The surface this binder covers on small ribosomal subunit protein eS24, from a Candidatus Bathyarchaeota archaeon, is a hydrophobic patch with a charged rim. A short helix and a neighbouring loop supply the nonpolar side chains, while nearby strands add charged and aromatic ones. The binder is a 67-residue helical miniprotein. All structures and binding outcomes here are computer predictions, not measurements.

The target: MSERKFELNIVSDQPNPAVGRREICFEVHHEQSSTPTRLEVKEKLAAKLNADPSTLIIEKMVTKVNSWKTVGTAYLYDSAERAKLFTPKHILRKEFPEEAKAEEKAGEGEAEKAEKGGEEG

The starting binder: SYYELKELYKYFDKETVKFFLKDFKKYNYSKKDIIEILKEYAKRHKLNISYKKIEKLADIFLKLVNQ

The two are predicted to dock like this:
């Protein structure tokens, strides 16, 4: 798979041992390209951290006006269960859209909700 | 005991309590660590739980884990 036209740099990586996560600030530089999706950034960030995507939660990303630069924070948890425990549902819906879609379908019994995915935090 | 679990259920759903009991037992957290975990959980889920109540809940979790 050819790589997306963006660079990802880790700005800081600070452990939080009690909570069992690493708190990461990162930057995305996407000159000549649209802002990458949350999932595209998550895949590249997980690869860079040598981490399972299920343990990594992008908390927020904000694109700087006129800079082709997105700044974000992510939490890398010790386990997927911890990630889901501490992460509010509105972020979980963004991070795991297939699971959110399945959960909503089960609760409602049918109706496709795919077009409702991708809420801003 | 049953009454201690009932107190935890006032603030956390049953699946969350189960997770915390398993997790705190597995990693043998100190009271200070449990307080930090509960504070972060409450902050992230916007639960309005006073610090004094968090301390009491941490004591309850420790009691249940050490049974």
């Amino acid at each position: 798979m050819s790589e997306r036209k963006f660079e990802l740099n880790i700005v800081s990586d600070q452990p939080n041992p009690a909570v069992g996560r690493r708190e990461i600030c990162f930057e995305v530089h996407h000159e000549q390209s649209s802002t990458p999706t949350r999932l595209e950034v998550k895949e590249k960030l997980a690869a860079k951290l040598n981490a399972d995507p299920s343990t990594l939660i992008i908390e927020k990303m904000v694109t700087k006006v006129n800079s082709w630069k997105t700044v974000g924070t992510a939490y890398l948890y010790d386990s997927a269960e911890r990630a889901k425990l501490f992460t509010p549902k509105h972020i979980l819906r963004k991070e795991f859209p297939e699971e959110a879609k399945a959960e909503e379908k089960a609760g409602e019994g049918e109706a496709e909700k795919a077009e409702k995915g991708g809420e801003e935090g | 005991s049953y009454y201690e679990l009932k107190e935890l259920y006032k603030y956390f759903d049953k699946e969350t309590v189960k997770f915390f009991l398993k997790d705190f037992k597995k990693y043998n957290y100190s009271k200070k660590d449990i307080i930090e975990i509960l504070k972060e959980y409450a902050k992230r889920h916007k639960l309005n739980i006073s610090y004094k109540k968090i301390e009491k809940l941490a004591d309850i979790f420790l009691k249940l884990v050490n049974q």

The binder's second helix lies against target Glu81, Arg82 and Leu85. Its third runs past target Ala18, Val19, Arg21 and Phe86, reaching Glu59, Tyr75 and Tyr77. Each mutant is made from, and compared with, the working design, meaning the best so far. Swaps are always in the binder.

The first mutant combines Asp23→Glu, Tyr29→Val and Ile37→Trp. Asp23 forms a salt bridge with target Arg82, Tyr29 hydrogen-bonds to the same arginine, and Ile37 touches target Ala18 and Phe86. Predicted affinity falls sharply. Glu23 only grazes Arg82, Val29 loses steady contact, and Trp37 lies against Arg82, Leu85 and Phe86. The indole's new contacts probably cannot repay the lost polar hold on Arg82.

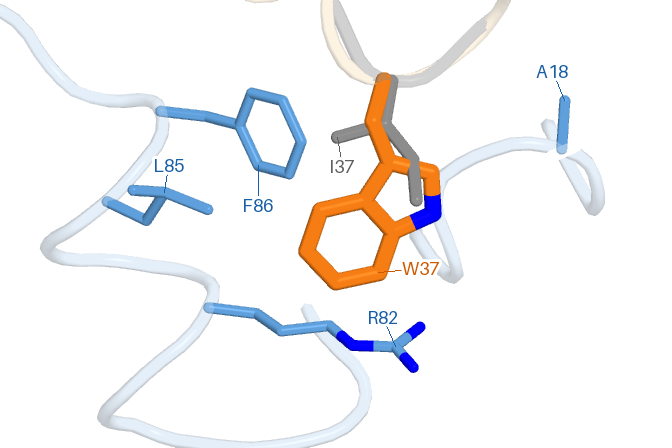
Ile37→Trp near target Ala18, Arg82, Leu85 and Phe86, with the old side chain gray, the new one orange and target residues blue. Dashes in these pictures mark polar contacts in a single prediction; the text follows the consensus of the predictions, so the two can differ.

Next come Asp33→Pro and Glu40→His. Asp33 just brushes target Ala18, while Glu40 rests against target Val19, Arg21 and Phe86 and pairs its charge with Arg21. The mutant ranks far lower, with no reliable placement on the target. Histidine gives up the negative charge, and proline may disturb the third helix.

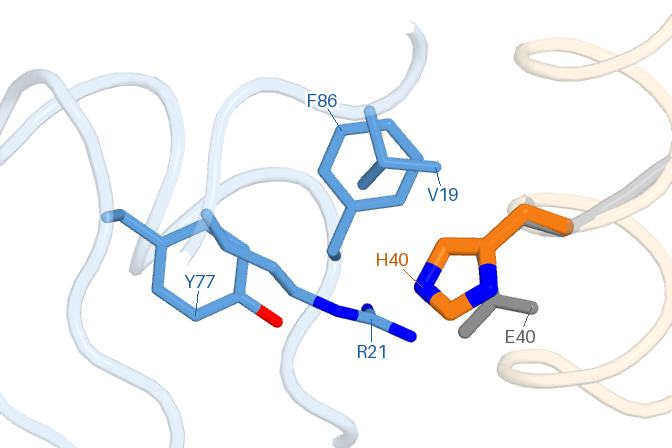
Glu40→His beside target Val19, Arg21, Tyr77 and Phe86.

Phe19→Val and Tyr41→Trp change two aromatics. Phe19 covers target Glu81, Arg82 and Leu85, and Tyr41 meets Leu85 and Phe86. Predicted affinity drops steeply, and the binding mode becomes uncertain. Valine may leave a gap where tryptophan crowds the patch, though either could be enough.

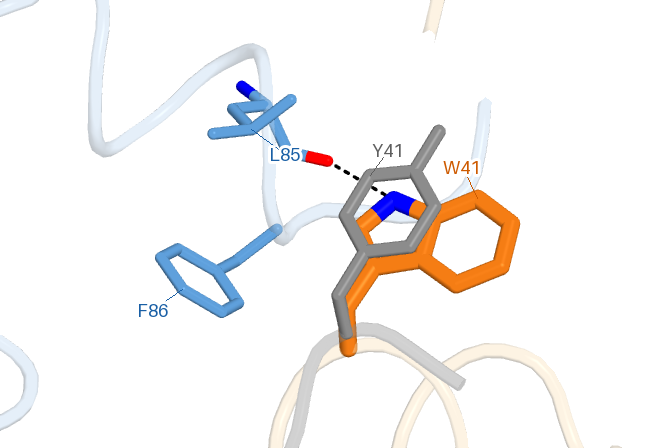
Tyr41→Trp with target Leu85 and Phe86.

Another mutant carries Phe19→Tyr, Tyr29→Gln and Arg44→Phe. Phe19 and Tyr29 both contact target Arg82. Arg44, despite lying near the like charge of target Arg21, forms a salt bridge with Glu59, leans on Tyr75 and hydrogen-bonds to Tyr77. This combination ranks much lower and finds no convincing pose. Phenylalanine can make neither of Arg44's polar bonds, a plausible part of the loss.

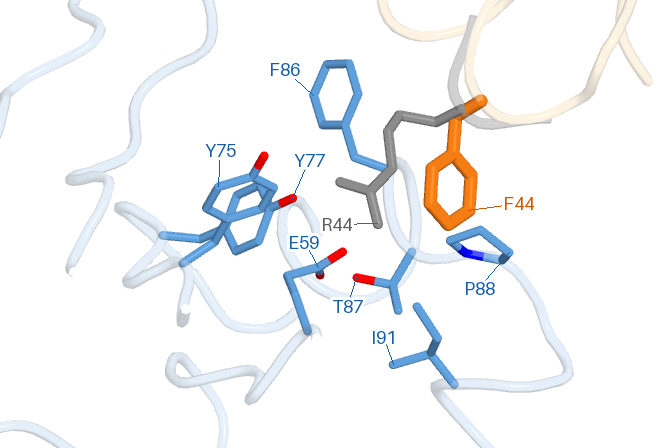
Arg44→Phe among target Glu59, Tyr75, Tyr77, Phe86 and Pro88.

Glu36→Ile and Glu40→Tyr replace neighbouring acids, one touching target Ala18 and the other paired with target Arg21. Predicted affinity falls a long way, and no trustworthy complex emerges. Extra hydrophobic surface seems a poor substitute for a charge partner to Arg21.

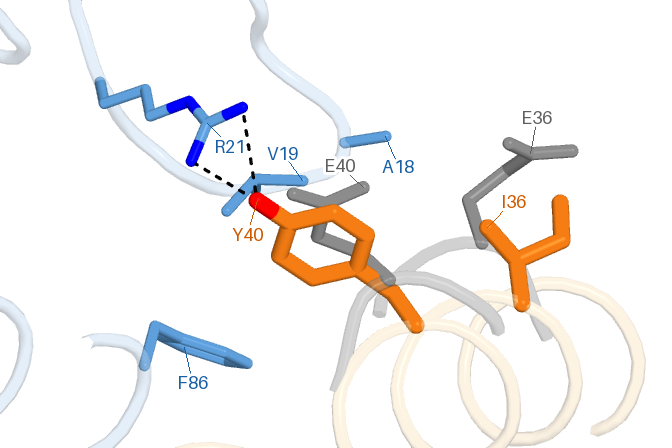
Glu40→Tyr and Glu36→Ile near target Ala18, Val19, Arg21 and Phe86.

Tyr3→Lys alters a residue with no steady target contact. It comes with Asp23→Glu and Arg44→Tyr, at the salt bridges to target Arg82 and Glu59. The result ranks far lower, its position on the target unresolved. Tyrosine cannot supply a charge for Glu59, and the longer acid may again sit poorly against Arg82.

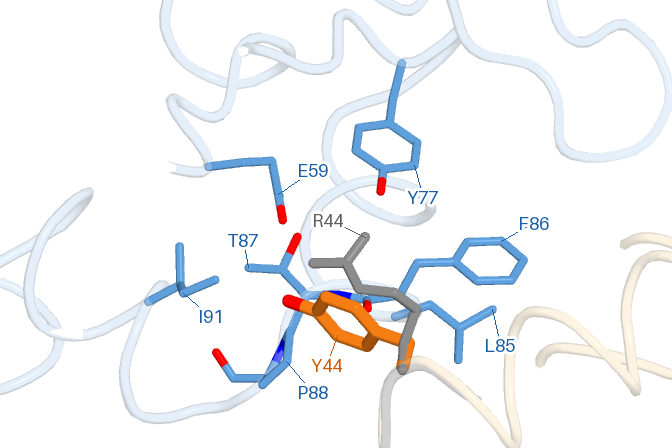
Arg44→Tyr with target Glu59, Tyr77, Phe86 and Pro88.

Asp23→Glu and Arg44→Tyr return, now with Tyr29→Lys, so the swaps cover both salt bridges and the hydrogen bond to target Arg82. Again predicted affinity falls heavily, without a dependable pose. Lysine would bring positive charge toward an arginine, perhaps compounding the other changes.

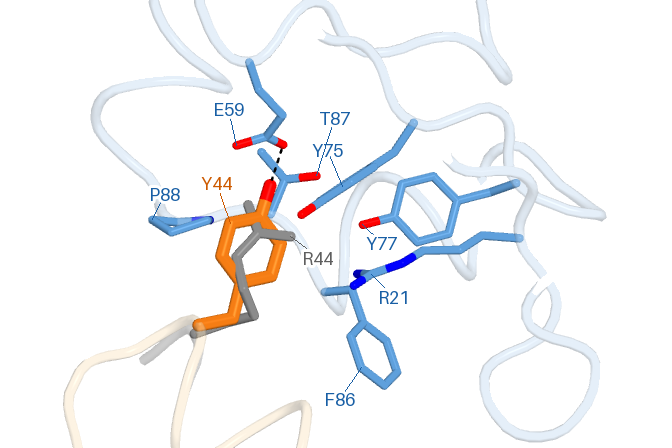
Arg44→Tyr near target Arg21, Glu59, Tyr75 and Tyr77.

Asp13→Lys and Asn28→Arg change loop residues that make no steady contact, while Ile37→Val trims the side chain touching target Ala18 and Phe86. This mutant ranks far higher and becomes the working design, with all three swaps kept. Val37 retains both contacts, and neither new basic residue holds the target steadily. Binder Tyr29, though, trades its hydrogen bond to Arg82 for one to the backbone of Ala18, and rests against that residue. The smaller valine may let the loop settle there, or the added positive charge may help, but no swap can be credited alone.

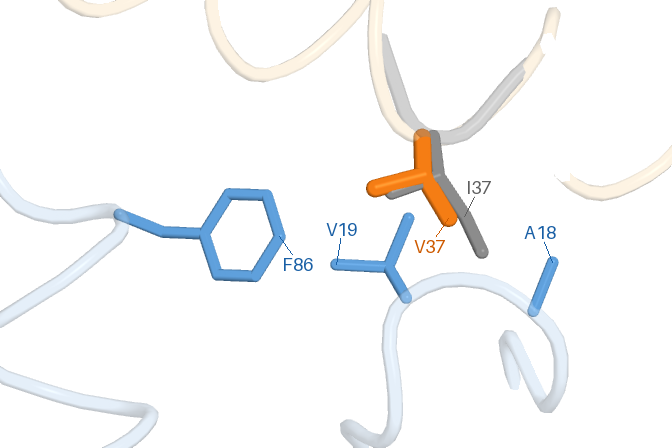
Ile37→Val beside target Ala18, Val19 and Phe86.

On this background come Lys6→Tyr, Lys13→Tyr and Arg44→Tyr. Neither lysine has a steady partner, while Arg44 pairs with target Glu59 and touches Tyr75 and Pro88. Predicted affinity falls markedly. Tyr44 fits against Glu59, Tyr75, Phe86, Thr87, Pro88 and Ile91, and the other new tyrosines stay out of contact. Binder Phe20 and His45 gain contact with target Phe86, but Tyr41 leaves Leu85. Broader packing apparently does not make up for the missing salt bridge, although losing the lysines may also matter.

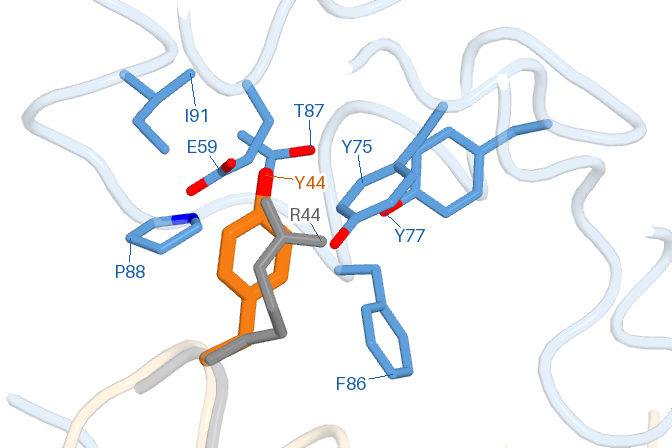
Arg44→Tyr among target Glu59, Tyr75, Phe86, Pro88 and Ile91.

Phe20→Trp, Glu40→Phe and Arg44→Tyr place large rings where the old residues meet target Leu85, Arg21 and Glu59, respectively. The mutant ranks much lower and cannot be placed with confidence. Losing both salt bridges from the third helix is a likely cause.

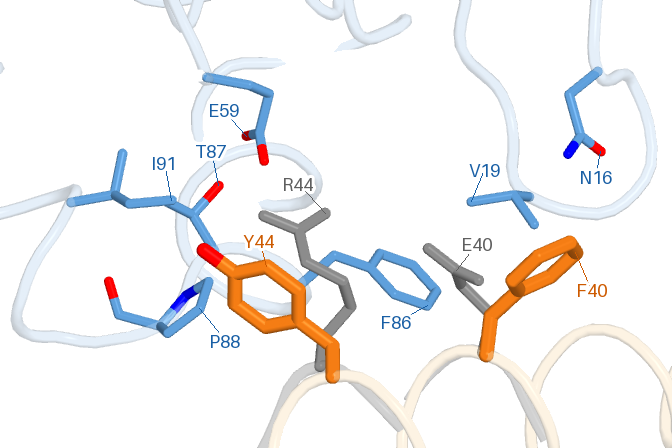
Arg44→Tyr and Glu40→Phe near target Val19, Glu59, Phe86 and Pro88.

Phe20→Leu and Arg44→Asn shrink the residues facing target Leu85 and Glu59. Predicted affinity drops sharply, and the binder shifts. Leu20 scarcely reaches Leu85, while Asn44 hydrogen-bonds to the backbone of Phe86 and touches Phe86 and Pro88. Asparagine is polar, but it probably lacks the length and charge to engage Glu59.

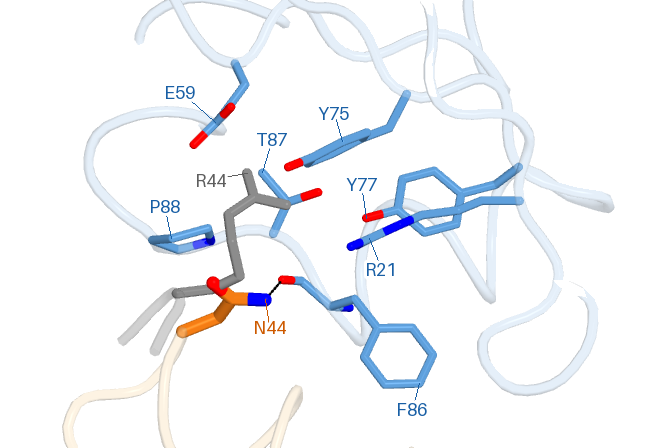
Arg44→Asn with target Arg21, Glu59, Phe86 and Pro88.

Tyr27→Arg changes a residue without steady contact, and Glu40→Asp shortens the acid that meets target Val19, Arg21 and Phe86. The pair ranks higher, and both swaps join the working design. Arg27 forms a new salt bridge with target Asp78 and lies along Arg82, despite their like charges. Asp40 keeps Val19 and its salt bridge with Arg21, while binder Tyr29 adds a hydrogen bond to the backbone of target Pro17. Gaining a charge pair while preserving the old one plausibly explains the rise.

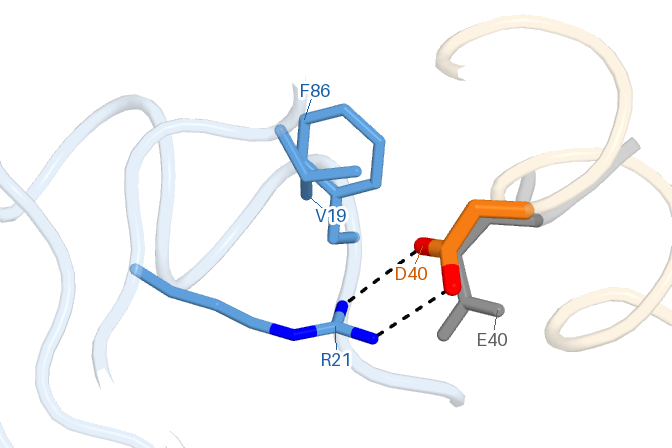
Glu40→Asp beside target Val19, Arg21 and Phe86.

Then come Glu15→Lys and Tyr29→Met. Glu15 has no steady partner, whereas Tyr29 touches target Ala18 and hydrogen-bonds to the backbone of Pro17 and Ala18. Predicted affinity falls steeply, and the binder adopts a different pose. Neither new residue makes steady contact. Methionine lacks both ring and hydroxyl, so the loop has probably lost its anchor.

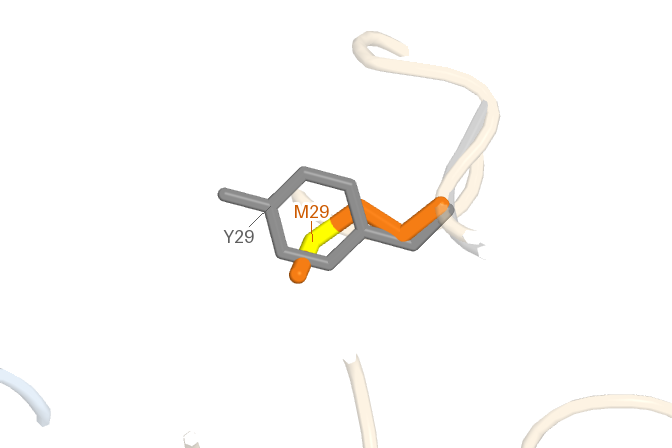
Tyr29→Met, with no target residue close enough to draw.

Glu36→Asp, Tyr41→Phe and Arg44→Ile all fall in the third helix. Glu36 touches target Ala18, and Tyr41 covers Leu85 and Phe86. Arg44 now bonds with target Glu59, Tyr77 and the backbone of Phe86. This mutant ranks far lower. Asp36 only skims Ala18 and Val19, Phe41 keeps the tyrosine's contacts, and Ile44 rests on Phe86 and Pro88 without polar bonds. Losing the arginine's network is the likeliest cost, though binder Lys13 also ends up near the like charge of target Lys89.

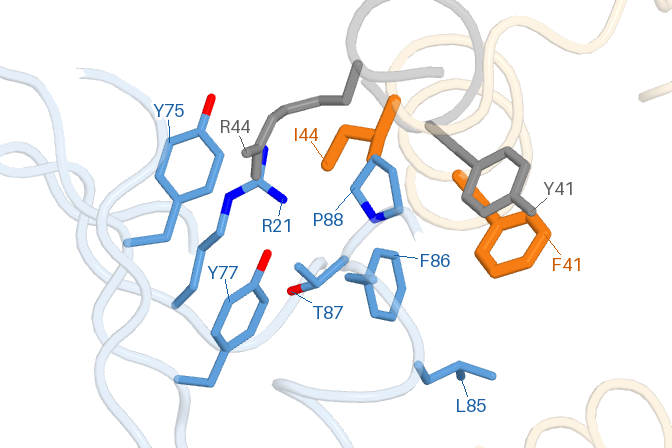
Arg44→Ile and Tyr41→Phe near target Tyr75, Tyr77, Leu85, Phe86 and Pro88.

Thr16→Tyr, Asp40→Phe and His45→Leu come together. Thr16 touches target Leu85, His45 hydrogen-bonds to that residue's backbone, and Asp40 pairs with target Arg21. Predicted affinity falls a great deal, leaving no credible pose. The new side chains at 40 and 45 cannot make those polar bonds, and tyrosine may be too bulky at 16.

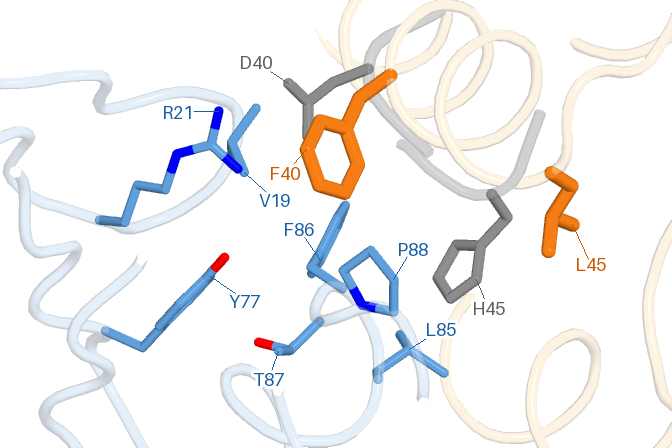
Asp40→Phe and His45→Leu with target Val19, Arg21, Leu85 and Phe86.

Lys13→Asn is combined with Val37→Ile and Asp40→Glu. In the working design, Lys13 touches target Lys116, Val37 meets Phe86, and Asp40 contacts Val19 and Arg21. The mutant ranks lower. Asn13 has no steady contact, but Ile37 adds Ala18, and Glu40 adds packing against Arg21 and Phe86 while keeping the salt bridge. The contacts do not readily explain the decline, which could reflect the lost lysine or a preference for shorter side chains at 37 and 40.

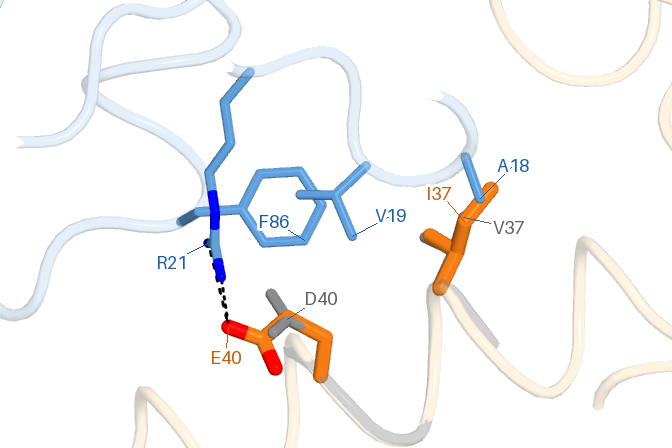
Asp40→Glu and Val37→Ile beside target Ala18, Val19, Arg21 and Phe86.

Glu15→Lys, Glu36→Tyr and Tyr41→Phe alter a residue without steady contact, one touching target Ala18, and one covering target Leu85 and Phe86. Predicted affinity is about unchanged, and the working design stays as it is. Tyr36 hydrogen-bonds to target Asn16 and spreads over Asn16, Ala18 and Val19. Phe41 preserves the old contacts, and Lys15 remains free. Lys15 and Phe41 thus look tolerable, suggesting that the other swaps in their earlier mutants caused those losses.

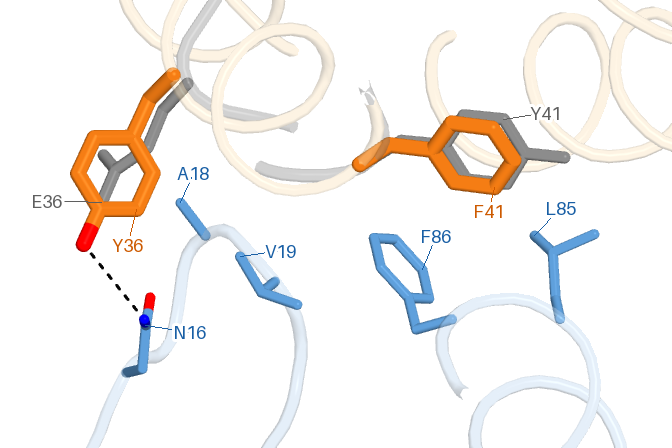
Glu36→Tyr and Tyr41→Phe near target Asn16, Ala18, Val19, Leu85 and Phe86.

The best design overall carries Asp13→Lys, Tyr27→Arg, Asn28→Arg, Ile37→Val and Glu40→Asp. It ranks far higher than the start, and its interface is predicted with confidence.

Its sequence: SYYELKELYKYFKKETVKFFLKDFKKRRYSKKDIIEVLKDYAKRHKLNISYKKIEKLADIFLKLVNQ

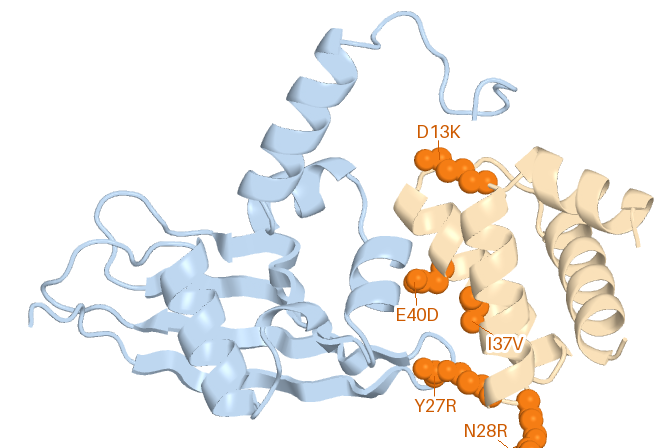
The whole final complex, with the target pale blue, the binder pale orange and the side chains that differ from the start as orange spheres.

For this target, the predictions favor a closely fitted nonpolar centre surrounded by matched charges, with the caution that every swap was tested alongside others. Target Leu85 and Phe86 are covered by binder Thr16, Phe19, Phe20, a compact Val37, and tyrosine or phenylalanine at 41, with His45 bonding to the Leu85 backbone. Binder Tyr29 supplies a ring and hydrogen bonds for the target loop at Pro17 and Ala18.

Around the rim, they favor binder Asp23 for target Arg82, Arg27 for Asp78, an acid at 40 for Arg21, and Arg44 for Glu59 and Tyr77. Aspartate at 40 and basic residues at 13 and 28 accompany the gains, though their separate contributions are unknown. Positions 15 and 36 appear to allow some variation. The changes to avoid are replacing Arg44 or Tyr29, removing the charge at 40, lengthening Asp23, shrinking Phe19 or Phe20, and putting tryptophan into the centre, since each appears only in mutants with much lower predicted affinity.